The target is a DUF4440 domain-containing protein from an Acidobacteriota bacterium.

Target sequence: MPRILSWRQRSRREYVGKENDRTQAGQGRCETHFSRTGAGCGVNPLSADKRFFNALIASDTQVLGRILTDDFILIDVMSGSEITKPAFLAAIGSGQVKFKAIEPADNRVRLYQTTAIITGRTQMNGRLGDAPFTSNSRYTHVFVSQQNEWRLATAQGTPIAATTG

Starting minibinder: MPSVDEFFRELDELERALRRAARSGDPGPVNRLINHMIFFAIRLLAKHAKKGKRAGRRLLRRAARQARRAQRLQRRRRRRRARRRRRRRRR

This is the structural model for those sequences.
């Protein structure tokens, strides 16, 4: 059975432009395929991850609602609890948790067909109520490609010690 | 979904952990506690976002106070390290 989905045998850069948009039968249009998927936001997984962090900083639950899959789950590693999309949006929309800055670093993207796994580090600055915080984490974000957009399906972060400057 | 009593128990444990971290001098536990407090607040807000339940508001205020204490402890430790580095350079 031939692999009609040619994005599986290409570099990670080419995967971004390969989303299922009826070009599966064609050959040799990897460059033009990318341009045809660039109509909206989230053109590649790293760009979608940046949009997610920016929407958190803006407390923009409308943009977050478009980025998150309907069945999105945030896993809290400290308690083991799952936080659903409606629950997460309600918490962000409350204004009681505010992110001022999120600094991602050391990002690695791994592409598996229509799934992208991003790992990295973040330093987050914000406030809980009126109490400022700084938090450092190693994180995993799993994105899926839906309708030519990368949407966040799962997030999990592990707290780490702050690095010295 | 955790009950209100489970949230109170978890916060009690977090407060005890912060007191231990304050004694240890190790900056790692303080960062973990700050992260834990953030996710505790997200879970609490998710459960009690629309309501004026007194228990939920009490829990959030306590969590915020502990996050402030953790942040102050973290800043104190960073200042101690900075002074030690300056002292070493002046010798």
């Amino acid at each position: 059975m031939p692999r009609i989905l040619s994005w599986r045998q290409r570099s990670r850069r080419e995967y971004v432009g390969k989303e299922n948009d009826r070009t599966q039968a064609g050959q040799g249009r990897c460059e033009t395929h990318f341009s045809r998927t660039g109509a909206g936001c989230g053109v590649n997984p790293l760009s979608a991850d940046k949009r997610f962090f920016n929407a958190l900083i803006a407390s923009d639950t409308q943009v977050l609602g478009r980025i998150l899959t309907d069945d999105f789950i945030l896993i809290d590693v400290m308690s083991g609890s799952e936080i659903t999309k409606p629950a997460f949006l309600a918490a962000i929309g409350s204004g009681q948790v505010k992110f001022k800055a999120i600094e991602p670093a050391d990002n690695r993207v791994r592409l598996y067909q229509t799934t992208a796994i991003i790992t990295g580090r973040t330093q987050m600055n914000g406030r809980l109520g009126d109490a400022p915080f700084t938090s450092n984490s190693r994180y995993t974000h799993v994105f899926v490609s839906q309708q030519n957009e990368w949407r966040l399906a799962t997030a999990q972060g592990t707290p780490i010690a702050a690095t010295t400057g | 979904m955790p009950s209100v009593d489970e949230f109170f128990r978890e916060l009690d444990e977090l407060e005890r952990a912060l007191r231990r971290a304050a004694r240890s001098g190790d900056p790692g536990p303080v960062n973990r506690l700050i992260n834990h407090m953030i996710f505790f607040a997200i879970r609490l807000l998710a459960k009690h976002a629309k309501k004026g339940k007194r228990a939920g508001r009490r829990l959030l205020r306590r969590a915020a106070r502990q996050a402030r204490r953790a942040q102050r402890l973290q800043r104190r430790r960073r200042r101690r390290r900075a002074r030690r580095r300056r002292r070493r350079r002046r010798r």

All structures and outcomes here are model predictions, and none has been tested by experiment.

## Variant 1

Binder I38, in helix 2, rests against target F133, and binder L60, in helix 3, against target Q96. What follows from I to K at position 38 and L to F at position 60?

Prediction: The variant comes out far behind the starting design, with no reliable binding pose. A charge in a nonpolar contact or the bulkier ring could be responsible.

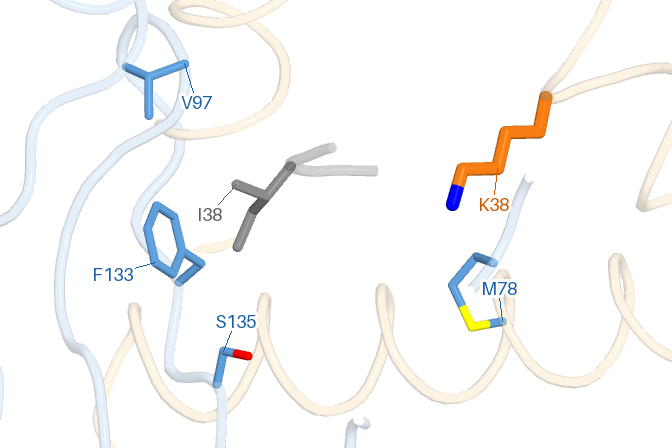
I to K at position 38, overlaid on the earlier pose near target V97 and F133, with the old side chain gray, the new one orange and target residues blue. These views use one predicted model apiece and draw its polar contacts as dashes; a bond that most other predictions lack is treated as absent in the text.

## Variant 2

Binder N35, in helix 2, hydrogen-bonds to target S135 and S137 and touches P159. How does N to F at position 35 fare?

Prediction: The edit strongly stabilizes the modelled complex, and this variant becomes the running best. The ring lies against target V77, M78, S137, G157, T158 and P159. Burying this broad patch probably outweighs the lost hydrogen bonds. Elsewhere, binder L60 reaches target L128, while binder R68 loses its salt bridge to target D130.

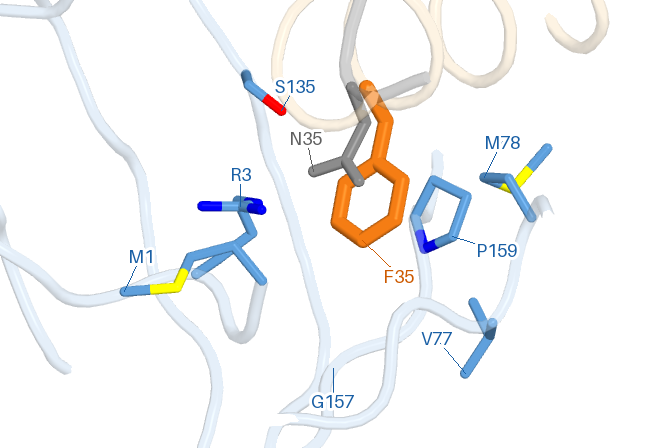
N to F at position 35, with target V77, M78, G157 and P159.

## Variant 3

In helix 3, binder R68 hydrogen-bonds to the backbone of target D130 and touches A131. Binder Q71 meets target F133 and hydrogen-bonds to T134. What happens with R to H at position 68 and Q to I at position 71?

Prediction: The pair comes out behind the running best. H68 keeps only target A131, and I71 lies against target P132 and F133. Losing hydrogen bonds without enough new packing may explain this, though neither edit is isolated.

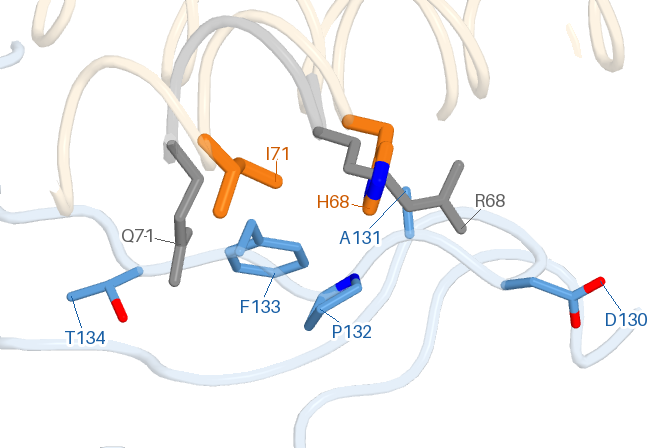
R to H at position 68 and Q to I at position 71, beside target D130 through T134.

## Variant 4

Binder L45 contacts target A91 and Q96, binder L60 contacts target Q96 and L128, and binder R78 grazes target A162. What comes of L to I at position 45, L to V at position 60 and R to D at position 78?

Prediction: Together they greatly destabilize the modelled complex, leaving no dependable pose. Isoleucine and valine branch close to the backbone and may fit poorly where leucine sat, but aspartate could also contribute.

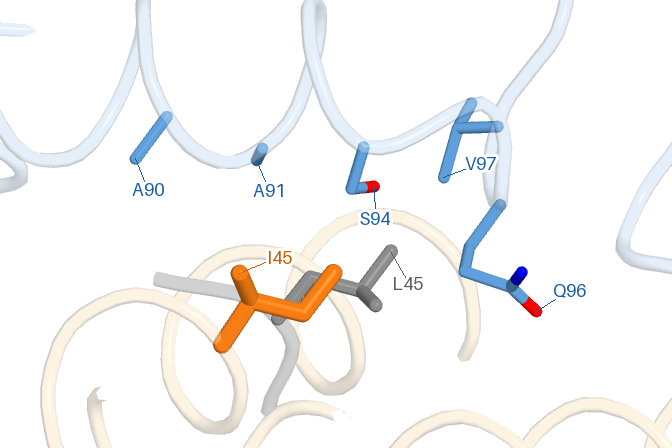
L to I at position 45, near target A91, Q96 and V97.

## Variant 5

Binder A64, in helix 3, sits against target L128. How does the interface respond to A to L at position 64?

Prediction: This variant falls behind. L64 touches target L128 and G129, but binder A41 and L60 both lose L128. The larger side chain appears to crowd out its neighbours.

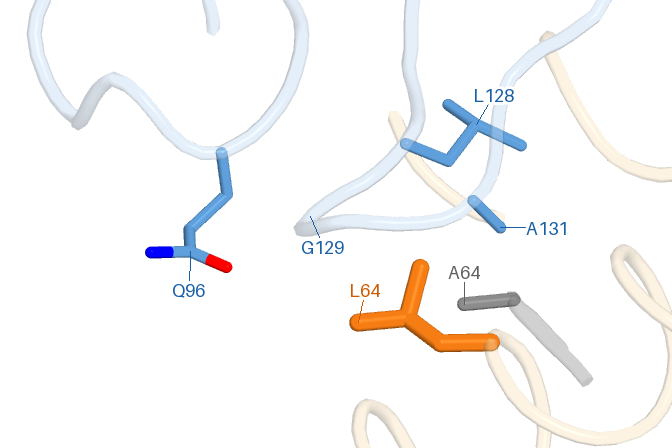
A to L at position 64, with target L128 and G129.

## Variant 6

Binder F35 covers the target patch around M78 and P159, while binder A63 only brushes target L128. What is the effect of F to D at position 35 and A to Y at position 63?

Prediction: The variant lands far behind and has no convincing pose. Aspartate would put a charge on a largely nonpolar patch, although tyrosine might also crowd the interface.

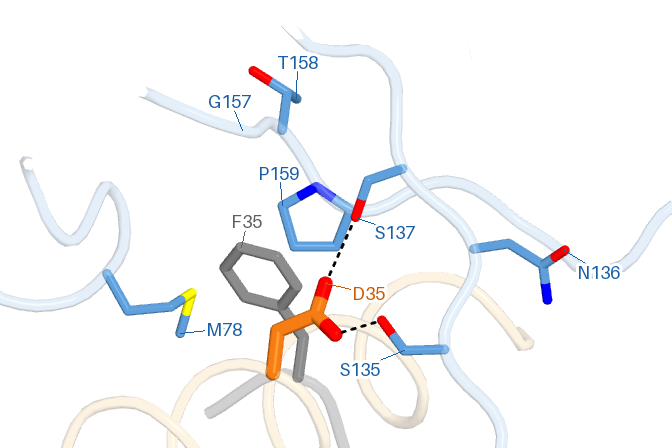
F to D at position 35, near target M78, S137 and P159.

## Variant 7

Binder I38 still leans on target F133. What does I to K at position 38 do alone?

Prediction: It severely destabilizes the modelled complex, and no reliable pose emerges. Lysine's charge probably suits this hydrophobic contact poorly. This edit could account for variant 1, leaving the effect of phenylalanine at binder position 60 unknown.

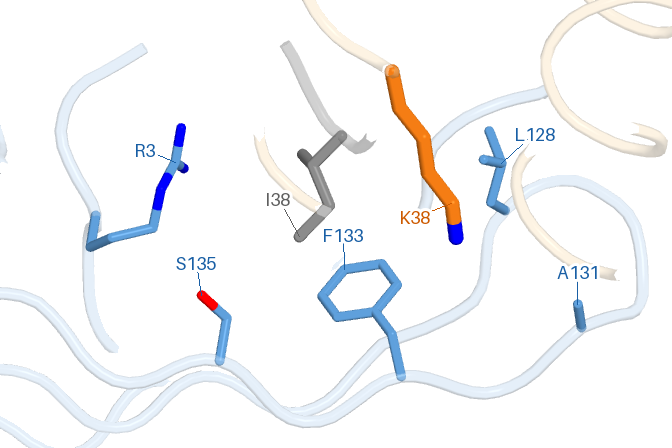
I to K at position 38, overlaid on the earlier pose near target L128 and F133.

## Variant 8

Binder F39, in helix 2, lies across target L74 and D76. Where does F to H at position 39 leave the design?

Prediction: It comes out behind. H39 keeps target D76 but loses L74, and a new contact between binder A49 and target A90 does not compensate. A smaller, more polar ring is probably a poorer partner for leucine.

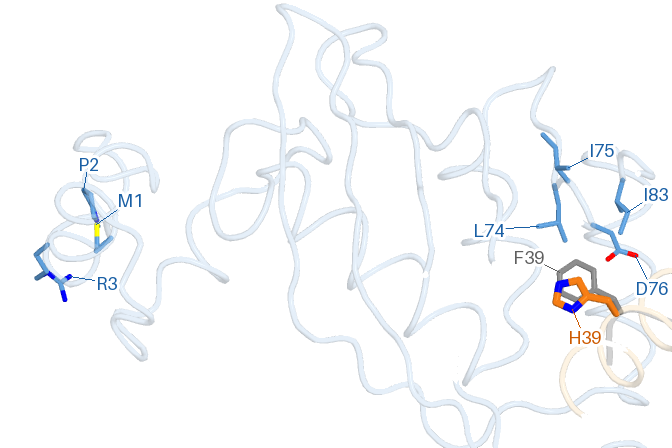
F to H at position 39, with target L74, D76 and I83.

## Variant 9

Binder L60 touches target Q96 and L128, and binder R68 engages target D130 and A131. How do L to I at position 60 and R to E at position 68 play out?

Prediction: The pair is predicted to destabilize the complex greatly. I60 keeps only target L128, and E68 merely skims target A131 and P132. In helix 2, binder F35 loses target V77 and M78, and binder F39 loses target D76. Repulsion between glutamate and target D130 is plausible, as is a poorer fit of isoleucine.

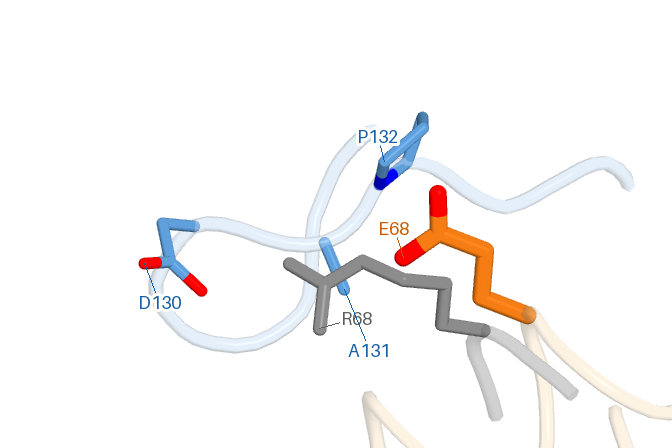
R to E at position 68, beside target D130, A131 and P132.

## Variant 10

Binder I42 lightly touches target I83, A91 and V97. Binder L45 meets target A91 and Q96, and binder Q71 meets target F133 and T134. What results from I to V at position 42, L to K at position 45 and Q to L at position 71?

Prediction: The variant trails far behind, without a trustworthy pose. Charge at the packed position 45 is one suspect, but the three edits cannot be separated.

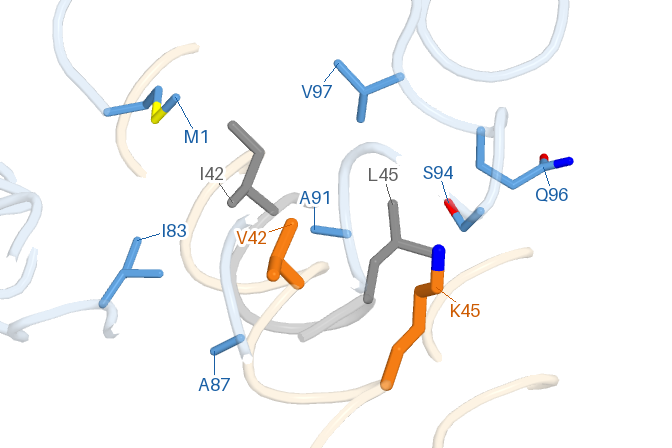
I to V at position 42 and L to K at position 45, overlaid on the earlier pose near target I83, A91 and V97.

## Variant 11

Binder I34, in helix 2, makes only glancing contact with target F133, T134 and S135. What does I to A at position 34 change?

Prediction: The modelled complex is greatly destabilized. A34 just brushes target T134, while binder Q71 loses target F133 and its hydrogen bond to the T134 backbone. Isoleucine may brace the surrounding interface, which would explain why such light contacts matter.

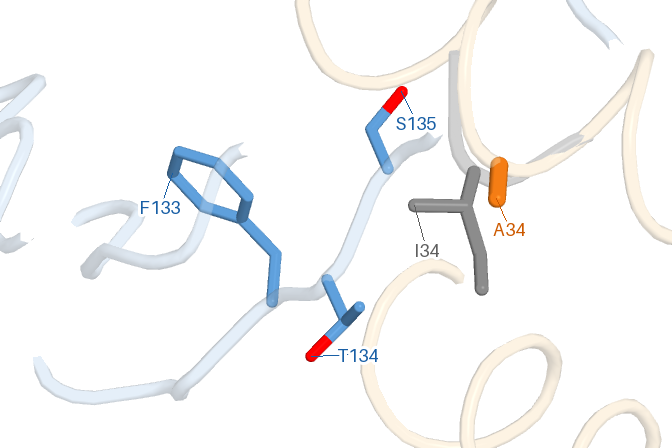
I to A at position 34, with target F133, T134 and S135.

## Variant 12

The ring of binder F35 spans target V77, M78, S137 and G157 through P159. What about F to Y at position 35?

Prediction: The variant comes out about level, so the running best stays. Y35 gains a hydrogen bond to the backbone of target G157 but gives up V77 and T158. The gain and losses may roughly cancel.

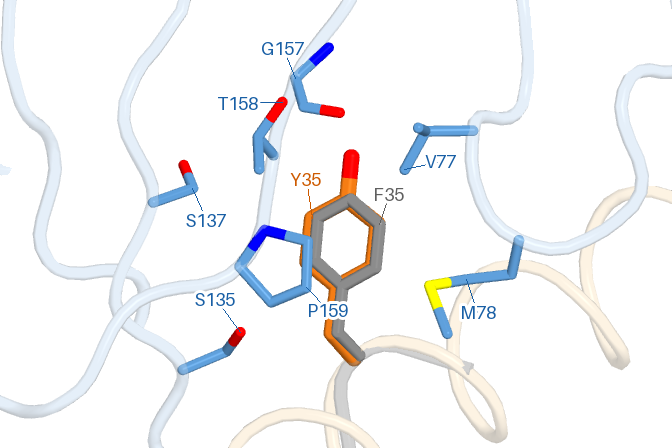
F to Y at position 35, with target M78, S137, G157 and P159.

## Variant 13

In helix 3, binder R77 has no persistent target contact, and binder R78 grazes target A162. What follows from R to L at position 77 and R to E at position 78?

Prediction: The pair comes out ahead and becomes the running best. Neither new residue holds a contact, and binder F35 loses target V77, so the contacts do not explain the gain. Less charge repulsion within this arginine-rich helix is one possibility.

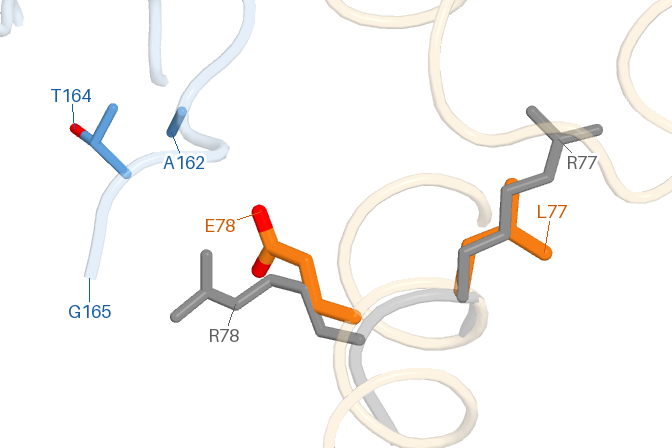
R to L at position 77 and R to E at position 78, with target A162, T164 and G165.

## Variant 14

Binder L60 sits against target Q96 and L128. How does L to G at position 60 turn out?

Prediction: The edit is predicted to destabilize the complex. G60 makes no lasting contact, and binder A41 and A64 lose target L128, although binder I38 picks it up. Glycine likely leaves a gap and may loosen helix 3.

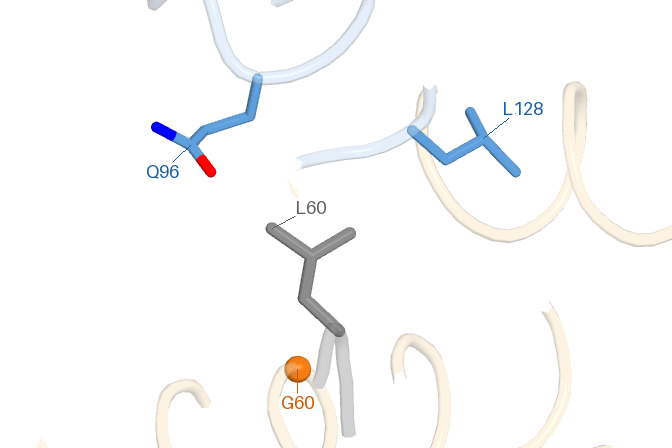
L to G at position 60, with target Q96 and L128.

## Variant 15

Binder F39 contacts target L74 and D76, binder A67 skims target L128 and P132, and binder Q71 touches target F133 and hydrogen-bonds to T134. What comes of F to M at position 39, A to L at position 67 and Q to N at position 71?

Prediction: The variant comes out ahead and becomes the running best. M39 keeps both partners, L67 settles against target L128, A131 and F133, and N71 retains only faint contacts. The added hydrophobic packing may offset the lost hydrogen bonds, but no single edit can be credited.

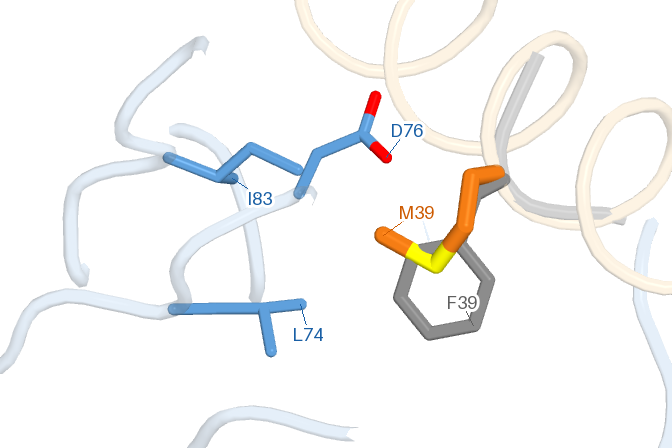
F to M at position 39, with target L74, D76 and I83.

## What the target wants

Variant 15 is the best design overall, far ahead of the start in the prediction and with a confidently modelled interface. It carries the edits of variants 2, 13 and 15.

Final sequence: MPSVDEFFRELDELERALRRAARSGDPGPVNRLIFHMIMFAIRLLAKHAKKGKRAGRRLLRRAARQLRRANRLQRRLERRRARRRRRRRRR

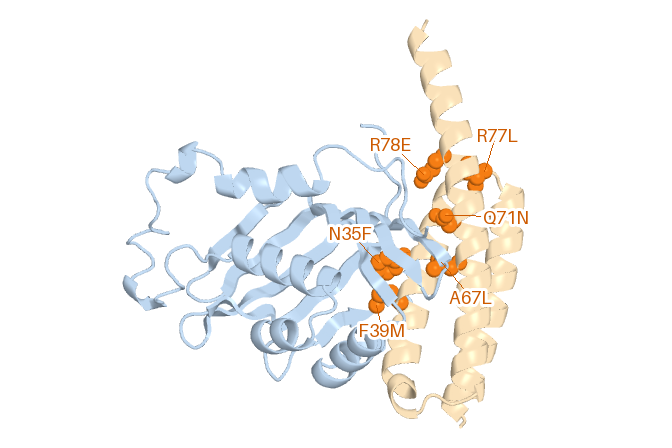
The whole final complex, with the target pale blue, the binder pale orange and the side chains changed from the start as orange spheres.

The predictions favor a largely hydrophobic face on binder helix 2. Position 35 wants an aromatic ring, F or Y, over target M78 and P159. Position 38 suits isoleucine against target F133, position 39 suits F or M against target L74, and I34 is worth keeping despite its light contacts. The best design also retains binder L45 against target A91, Q96 and V97, and binder R43 in a salt bridge with target D76.

On helix 3, the predictions favor binder L60 and a small A64 around target L128, with room for leucine at position 67. Binder Q74 hydrogen-bonds to the backbone of target T134 in the final model. Replacing the arginines at positions 77 and 78 together also helps, for uncertain reasons.

The binder edits to avoid on predicted grounds are alanine at 34, lysine at 38, histidine at 39, glycine at 60 and leucine at 64. Charges at positions 35 and 45 and a negative charge at 68 also look risky, though they appear only alongside other edits.